A tyrosine near the end of a strand marked the binding site on the target, a DUF1795 domain-containing protein. Nearby, a helix and several strands formed a hydrophobic surface bordered by charged residues. The binder was an antibody Fv with a heavy chain (HC) and a light chain (LC).

Target sequence: MPHRSFRWLACRLVPVPNPRKRAAVGLALLLAAGCGGGGGKAKERVVRGEGFTFAAPLGWMVDRRGGVIQVQNGTDLVSVTRYPLLRRFRPELWAKVVPELDRAASAVAKQQAGTVVDPQTVTVGGQRARRYDVRYDRAGRKLTERITFVLREKVEYLLLCRYDRGGPADVCELLLRSFRLAAA

Starting design: VH: QVQLVQSGAEVKKPGASVKVSCKGSGYTFTAYKIHWVRQAPGQRLEWIGEIILFLGAAKYNQKFKGRVTLTVDISASTAYMELSSLRSEDTAVYYCARSDFYPLSIGVLDIWGQGTLVTVSS VL: DVVMTQSPLSLPVTPGEPASISCRSSQSLIFLDNKNFLNWYLQKPGQSPQLLIYGASNRASGVPDRFSGSGSGTDFTLKISRVEAEDVGVYYCMQTVEYPHTFGQGTKVEIK

Predicted complex (target, then binder):
């Protein structure tokens, strides 16, 4: 959910280094204006890939290599990977494809010594997608990676985001709600 | 025991095609990628491409694009590499190798097949 | 393409002595999750390559602790603290940060 709790009217001094949680700090400009305006989308940037776009927090580092786009700030990260498929995906294949996606997610979890939770079918970028949360521990941190497979035509888009388990999933929510595919 | 077993040596004429197989066993085949790597006599290893076995997504070294096709038969736990329009410089040992599918993985080739010698001569 | 350059290309060693192999890339190999996308393989005579080191510094399962990897970004080193006869072969570094994935030229380690 949008965190318009950083409204300038409330004047919040938050000792958090994460720009997402302190997005309103830069909006503490005098009486200039409402912090981030009415939409609560202050300090976002559009990230453009091959045939898609998504939004990420402004000031996070964007890297592009090997067909992967990563946007990162410390342990918080987003990545989008484009995989060309050998065969065209069609909606009637969904029932056949879901078990394969479930196996892939389970394999990812196993390789992390983690578990898959909350598998579900959702809509992302106007497309039917399969989403998983993978919970695992690393270096004393409890983490969730949200992995979403978006299939259209001859392309699979793998959307990945990571956040502290039990904390806010703001970066994942931003990724999924902002993801857009170019017109076919 | 986790292993990849490849098809046997091939002798081909220029202009022909070759299809090399790579059968995986001892692990969940579709949970990994299969890479193809070749080594011409006395030369360095050269990456040809990779295939994500679920849904058959492939990426190719552009040097071979148009001549190489990667496929999979999931029911047989077997990946294939077909190289067409063979030339004498395609004479090499062809290897398959697996890596995990984890999206943040660094592409580690942890298990390799035994290699398949393809000889192209007139 | 990312160019991977190894040195030396030939490394004759006396058993029990240390060996060091350099690998340099034409661009940084740091990417996803601040990892180095650099792996080391050994190809023993007549065999397939085998994984030694992944992510620049992590030993693969079953690899003796006399092997170590170090470096970051563009400069990487594989060290063998005391070379044994079974360590002969060709050592390759490989980058996987970009497509195509590319290998170094190889460093042939042999007993003199």
């Amino acid at each position: 959910m949008p965190h318009r709790s950083f409204r300038w009217l409330a004047c919040r001094l938050v000792p958090v280094p994460n720009p997402r949680k302190r997005a309103a700090v830069g909006l503490a400009l005098l009486l200039a204006a409402g912090c981030g305006g009415g939409g609560g989308k202050a300090k976002e940037r559009v990230v453009r890939g091959e045939g898609f776009t998504f939004a990420a927090p402004l000031g996070w580092m964007v890297d592009r290599r090997g067909g992967v786009i990563q946007v990162q700030n410390g342990t918080d990260l987003v990545s989008v990977t484009r995989y060309p498929l050998l065969r065209r995906f069609r909606p009637e294949l969904w029932a056949k494809v879901v078990p394969e996606l479930d196996r892939a997610a389970s394999a990812v979890a196993k390789q992390q010594a983690g578990t898959v939770v909350d598998p579900q079918t959702v809509t992302v970028g106007g497309q039917r997608a399969r989403r998983y949360d993978v919970r695992y521990d690393r270096a004393g941190r409890k983490l969730t990676e949200r992995i979403t497979f978006v299939l259209r035509e001859k392309v699979e888009y793998l959307l990945l985001c990571r956040y502290d388990r039990g904390g806010p999933a703001d970066v994942c929510e931003l990724l999924l709600r902002s993801f857009r595919l170019a017109a076919a | 025991q986790v292993q990849l077993v490849q098809s046997g040596a091939e002798v081909k004429k220029p202009g022909a095609s070759v299809k090399v197989s790579c059968k995986g066993s001892g692990y969940t085949f579709t949970a990994y990628k299969i890479h193809w790597v070749r080594q011409a006599p006395g030369q360095r290893l050269e990456w040809i491409g990779e295939i994500i076995l679920f849904l058959g997504a492939a990426k190719y070294n552009q040097k071979f694009k148009g001549r190489v096709t990667l496929t999979v038969d999931i029911s047989a736990s077997t990946a294939y590499m077909e190289l067409s329009s063979l030339r004498s410089e395609d004479t090499a040992v062809y290897y398959c190798a697996r890596s995990d599918f984890y999206p943040l993985s660094i592409g580690v080739l942890d298990i390799w097949g035994q290699g398949t010698l393809v000889t192209v001569s007139s | 393409d990312v160019v991977m350059t190894q040195s030396p290309l030939s490394l004759p060693v006396t058993p029990g002595e240390p060996a060091s192999i350099s690998c340099r890339s034409s661009q940084s190999l740091i990417f996803l999750d601040n990892k180095n996308f650099l792996n080391w393989y050994l190809q023993k005579p007549g065999q397939s390559p085998q994984l030694l080191i992944y992510g620049a510094s992590n030993r693969a399962s079953g690899v003796p602790d006399r092997f170590s990897g170090s470096g970051s970004g563009t400069d990487f080193t594989l060290k063998i603290s005391r070379v044994e006869a079974e360590d002969v072969g060709v050592y390759y570094c490989m980058q996987t940060v970009e497509y195509p994935h590319t290998f170094g030229q190889g460093t042939k380690v042999e007993i003199k």

All structures and binding outcomes described here were predicted by computation, not observed experimentally. Numbering is sequential along each chain and follows no antibody scheme. Binder residues are marked HC or LC, and unmarked residues belong to the target.

The first variant combined HC p.Phe101Met, HC p.Tyr102His and LC p.Asp33Tyr, and its predicted affinity worsened greatly. Methionine gave up the phenylalanine's packing against Val108, Phe149 and Leu158, while histidine kept the hydrogen bond to Glu145 but lost that to Gln112. LC Tyr33 reached Leu77 and Leu160 but could not replace the aspartate's salt bridges to Arg138 and Arg162. Lost packing and lost charge pairing may both have contributed.

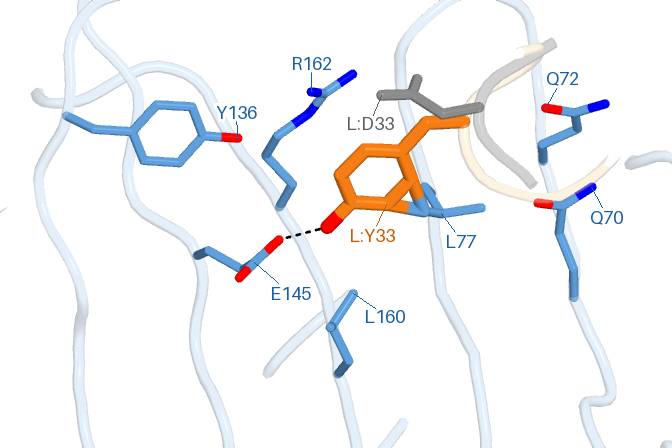
LC p.Asp33Tyr, with the old side chain gray, the new one orange, and target residues including Leu77, Glu145 and Arg162 blue. These views use one predicted model apiece and draw its polar contacts as dashes; the text goes by what most predictions agree on, which may be fewer bonds.

After HC p.Pro103Phe and LC p.Phe31Glu, the modelled interface was plausibly far less stable. The proline had rested on Leu158 and Leu160, and the phenylalanine on Asp63, Arg65 and Val68. The variant could not be placed reliably, so crowding at the leucines and repulsion from Asp63 remained conjectures.

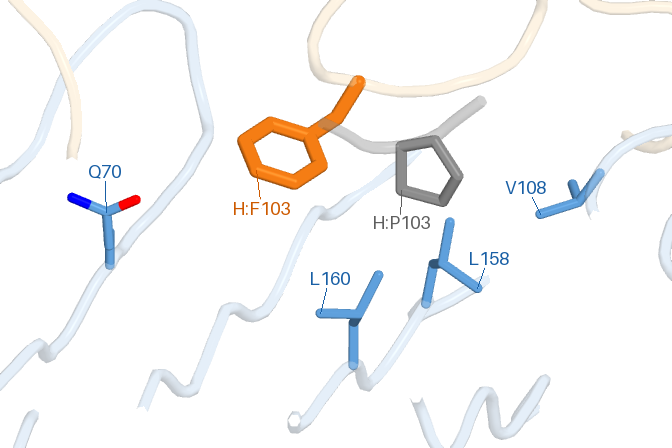
HC p.Pro103Phe, laid onto the earlier design's pose, beside Val108, Leu158 and Leu160.

Together, LC p.Ile30Leu, LC p.Phe31Trp and LC p.Asp33Arg were expected to weaken binding sharply. Tryptophan retained the old ring's contacts, but LC Leu30 lost the backbone hydrogen bond to Arg65. Arginine paired with Glu145 where aspartate had paired with Arg138 and Arg162, and the binder shifted. Reversing a charge beside those arginines was a plausible cause, though not an isolated one.

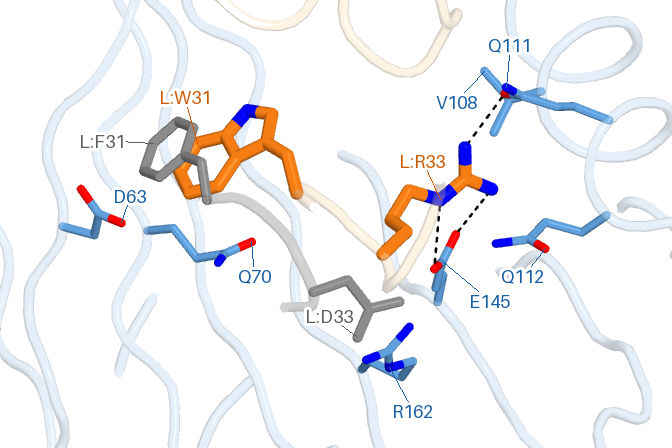
LC p.Asp33Arg and LC p.Phe31Trp with Asp63, Gln70, Glu145 and Arg162.

For HC p.Leu104Arg, LC p.Leu32Gln and LC p.Glu98Ser, the computed effect was strongly unfavorable. Arginine still lay against Leu77 and Leu160 and gained a salt bridge to Glu145, but brought its positive charge close to Arg162. Glutamine traded contact with Val68 for a hydrogen bond to Gln70, and serine lost the glutamate's hold on Arg65 and Gly66. LC Asp33 also parted from Arg138.

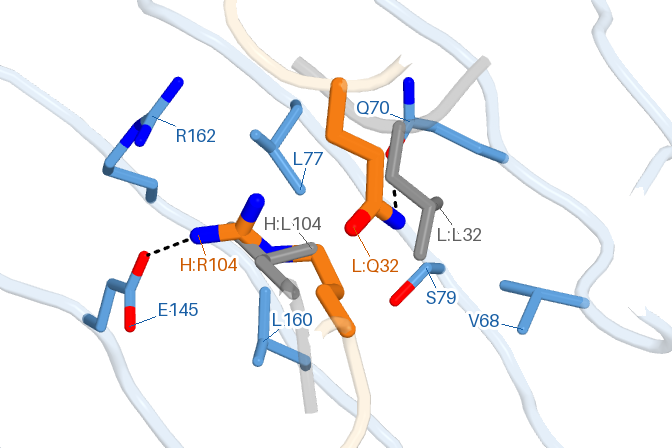
HC p.Leu104Arg and LC p.Leu32Gln with Gln70, Leu77, Glu145, Leu160 and Arg162.

Once LC p.Ala56Gly was introduced, the predicted interaction persisted essentially unaltered. Neither residue made steady contact with the target, and although bonds to Arg65 rearranged, the starting design remained the best so far.

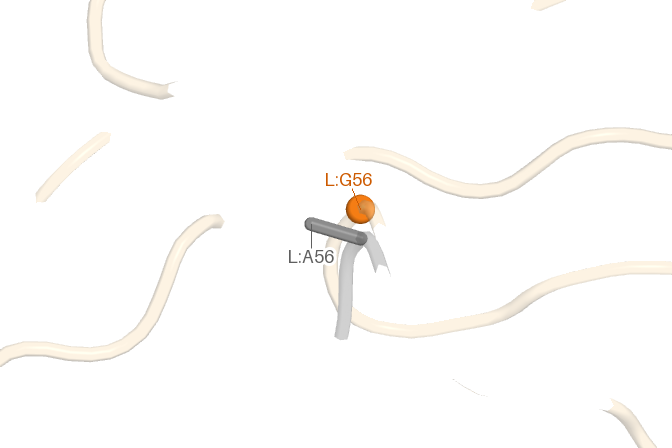
LC p.Ala56Gly, with no target residue near enough to draw.

With HC p.Leu104Tyr and LC p.Ile30Thr, engagement with the target was predicted to be severely impaired. Threonine preserved the backbone bond to Arg65. Tyrosine hydrogen-bonded to Ser79 but left Leu77, and neighboring HC Pro103 lost Leu160, suggesting that the larger side chain disturbed local packing.

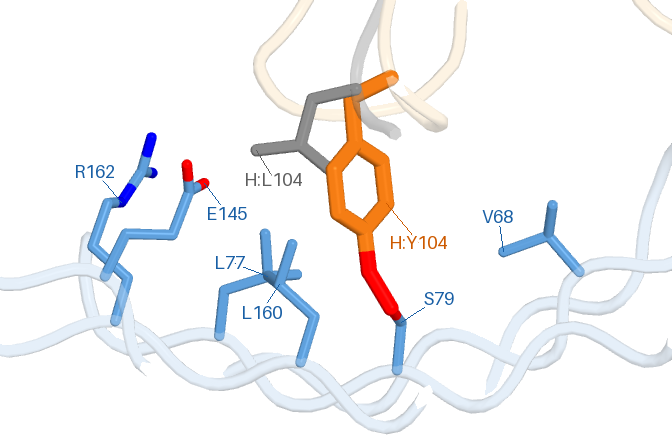
HC p.Leu104Tyr among Leu77, Ser79 and Leu160.

The next variant carried HC p.Leu104Phe alone, and predicted affinity worsened. The ring kept the leucine's contacts with Leu77 and Leu160 and also met Glu145. Nonpolar bulk beside a carboxylate may have been costly, and a preference for a compact side chain would also fit the arginine and tyrosine variants.

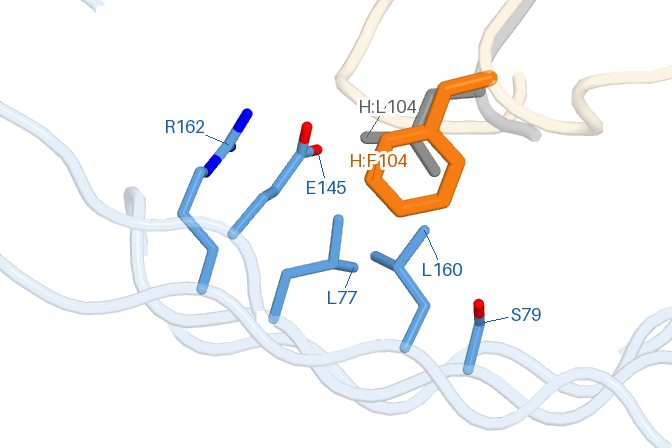
HC p.Leu104Phe beside Leu77, Glu145 and Leu160.

Following LC p.Ile30Leu and LC p.Val97Ile, the computed interface was plausibly less stable. LC Ile97 stayed against Arg65 and added a backbone hydrogen bond with Gly66. LC Leu30, however, again lost the backbone bond to Arg65, and packing on Val68, Leu77 and Leu85 loosened elsewhere. These losses together may have outweighed the gain.

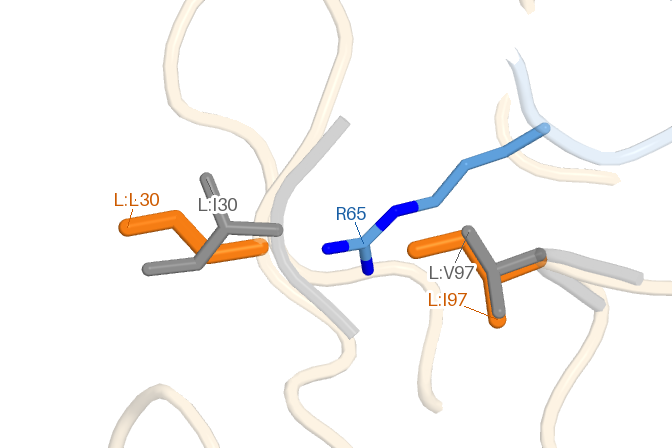
LC p.Val97Ile and LC p.Ile30Leu around Arg65.

On its own, LC p.Leu32Thr was expected to improve binding. Leucine had lain against Val68 and Gln70, whereas threonine both touched Gln70 and hydrogen-bonded to it, and adjacent LC Asp33 gained a bond to Gln72. A small polar residue seemed to suit this glutamine-lined patch. Glutamine had also bonded to Gln70 from this position, but its companion changes obscured its effect. The threonine variant became the best design so far.

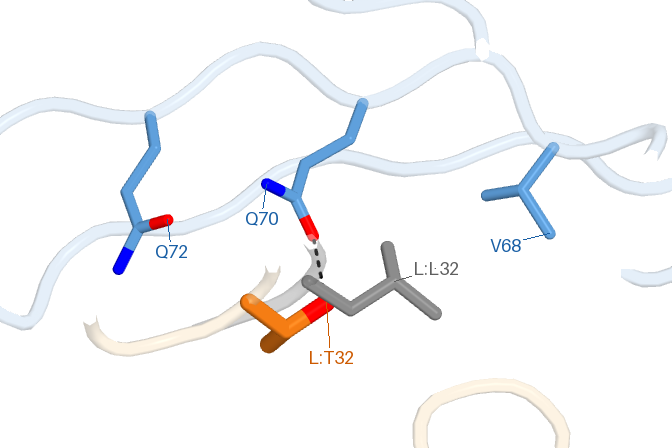
LC p.Leu32Thr with Val68, Gln70 and Gln72.

On that background, HC p.Gly56Glu, HC p.Ala57Gly and HC p.Ala58Leu had a favorable predicted effect. Glutamate kept the backbone hydrogen bond with Leu86 and added a salt bridge to Arg87. HC Leu58 leaned on Leu86 and paired its backbone with that of Pro84, while HC Gly57, like the alanine, only grazed the target. HC Glu50 also gained a bond to Tyr83. Charge complementarity and closer backbone pairing probably helped, although the contributions could not be separated. All three changes were carried forward.

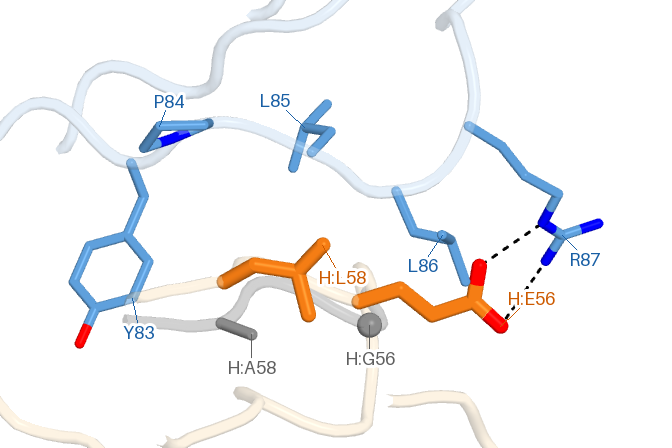
HC p.Gly56Glu and HC p.Ala58Leu along the target segment from Tyr83 to Arg87.

When HC p.Gly107Asn was added, the modelled interaction stayed about as strong. This CDR-H3 position had no lasting target contact before or after, and the change was not kept.

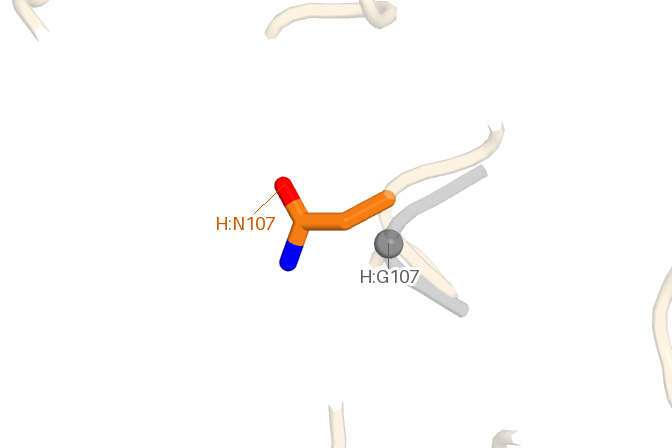
HC p.Gly107Asn, with no target residue within drawing range.

With HC p.Ala31Leu, engagement was predicted to be preserved. Alanine had only brushed Ala107 and Gln111, whereas leucine settled against Arg103 and Ala104 on the helix. HC Phe54 lost Phe149 and LC Asp33 lost Gln72, perhaps cancelling the gain, and the alanine was retained.

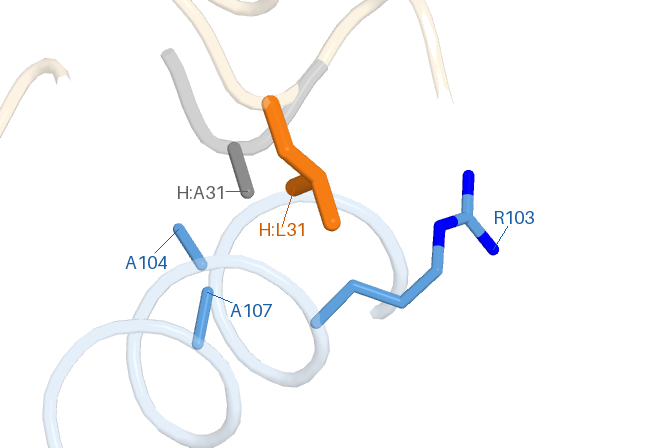
HC p.Ala31Leu facing Arg103, Ala104 and Ala107.

Another variant paired HC p.Leu58Ala with HC p.Phe101Trp, and predicted affinity improved. In the best design so far, the phenylalanine had packed only against Val108. Tryptophan covered Ala104, Val108, Phe149 and Leu158 and hydrogen-bonded to the Ala104 backbone, as an indole can and a phenyl ring cannot. The restored HC Ala58 kept the backbone bond with Pro84, which therefore did not require leucine. Tryptophan seemed the likelier source of the gain but was not tested alone. Both changes were carried forward.

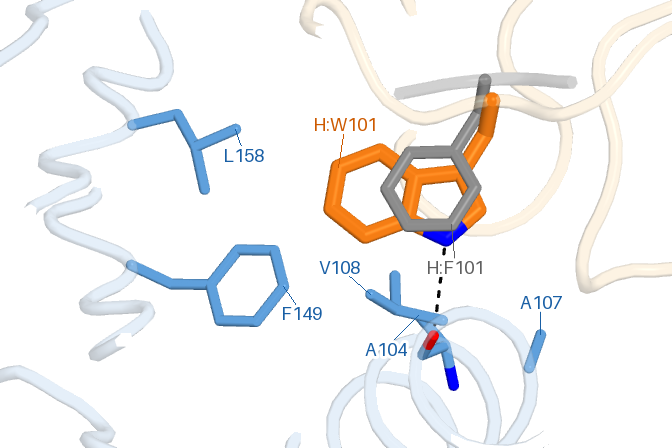
HC p.Phe101Trp among Ala104, Val108, Phe149 and Leu158.

After HC p.Ser105Asn and LC p.Phe31Gly, the modelled interface was plausibly much less stable. Asparagine lost the serine's hydrogen bond to Gln111, and glycine left nothing in place of the ring that had spanned Asp63, Arg65, Val68 and Gln70. The backbone bond from HC Glu56 to Leu86 also disappeared, suggesting that the disturbance spread beyond the changed positions.

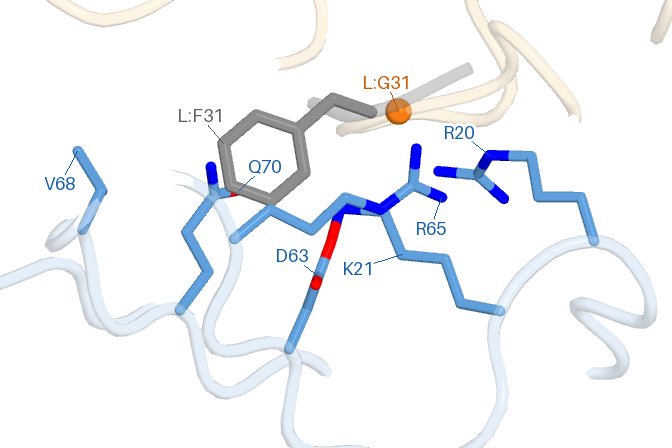
LC p.Phe31Gly with Asp63, Arg65, Val68 and Gln70.

The combination of HC p.Tyr102Ala, LC p.Ser28Lys and LC p.Tyr99Arg was expected to weaken binding greatly. Lysine kept the backbone bond to Arg65, and arginine replaced packing on Gly66 with a hydrogen bond to its backbone. HC Tyr102 had contacted Val108, Ile147, Leu158 and Leu160 while bonding to Glu145, but alanine scarcely reached Val108. Uncovering this hydrophobic surface was the most plausible explanation, though the LC changes may have contributed.

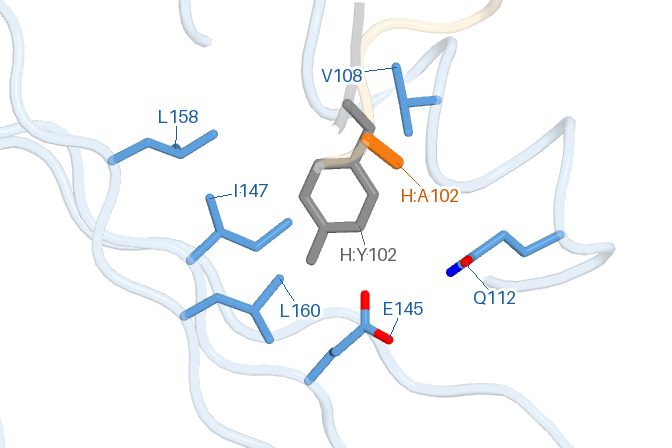
HC p.Tyr102Ala with Val108, Glu145, Ile147, Leu158 and Leu160.

The best design overall thus carried HC p.Gly56Glu, HC p.Ala57Gly, HC p.Phe101Trp and LC p.Leu32Thr. It was predicted to bind far better than the starting design, and its interface was modelled with confidence.

Final design: VH: QVQLVQSGAEVKKPGASVKVSCKGSGYTFTAYKIHWVRQAPGQRLEWIGEIILFLEGAKYNQKFKGRVTLTVDISASTAYMELSSLRSEDTAVYYCARSDWYPLSIGVLDIWGQGTLVTVSS VL: DVVMTQSPLSLPVTPGEPASISCRSSQSLIFTDNKNFLNWYLQKPGQSPQLLIYGASNRASGVPDRFSGSGSGTDFTLKISRVEAEDVGVYYCMQTVEYPHTFGQGTKVEIK

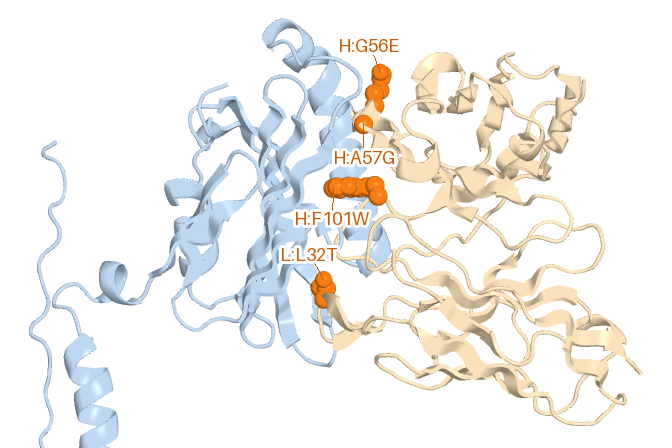
The final complex, with the target pale blue, the binder pale orange and side chains that differ from the start as orange spheres.

Taken together, the predictions favored a hydrophobic CDR-H3 against the target's helix and strands. Large aromatics able to hydrogen-bond suited its center, with HC Trp101 reaching the Ala104 backbone and HC Tyr102 reaching Glu145, followed by compact HC Pro103 and HC Leu104. In CDR-H2, they favored nonpolar packing by HC Ile52, HC Phe54 and HC Leu55, backbone pairing with Pro84 and Leu86, and an acid at HC position 56 facing Arg87. In CDR-L1, they favored an aromatic at LC position 31, a small polar residue at LC position 32 beside Gln70, and an acid at LC position 33 for Arg138 and Arg162. They disfavored extra bulk at HC position 104. On the less direct evidence of combined changes, they also disfavored replacing HC Pro103, stripping the ring from HC position 101, HC position 102 or LC position 31, and removing the negative charge of LC Asp33.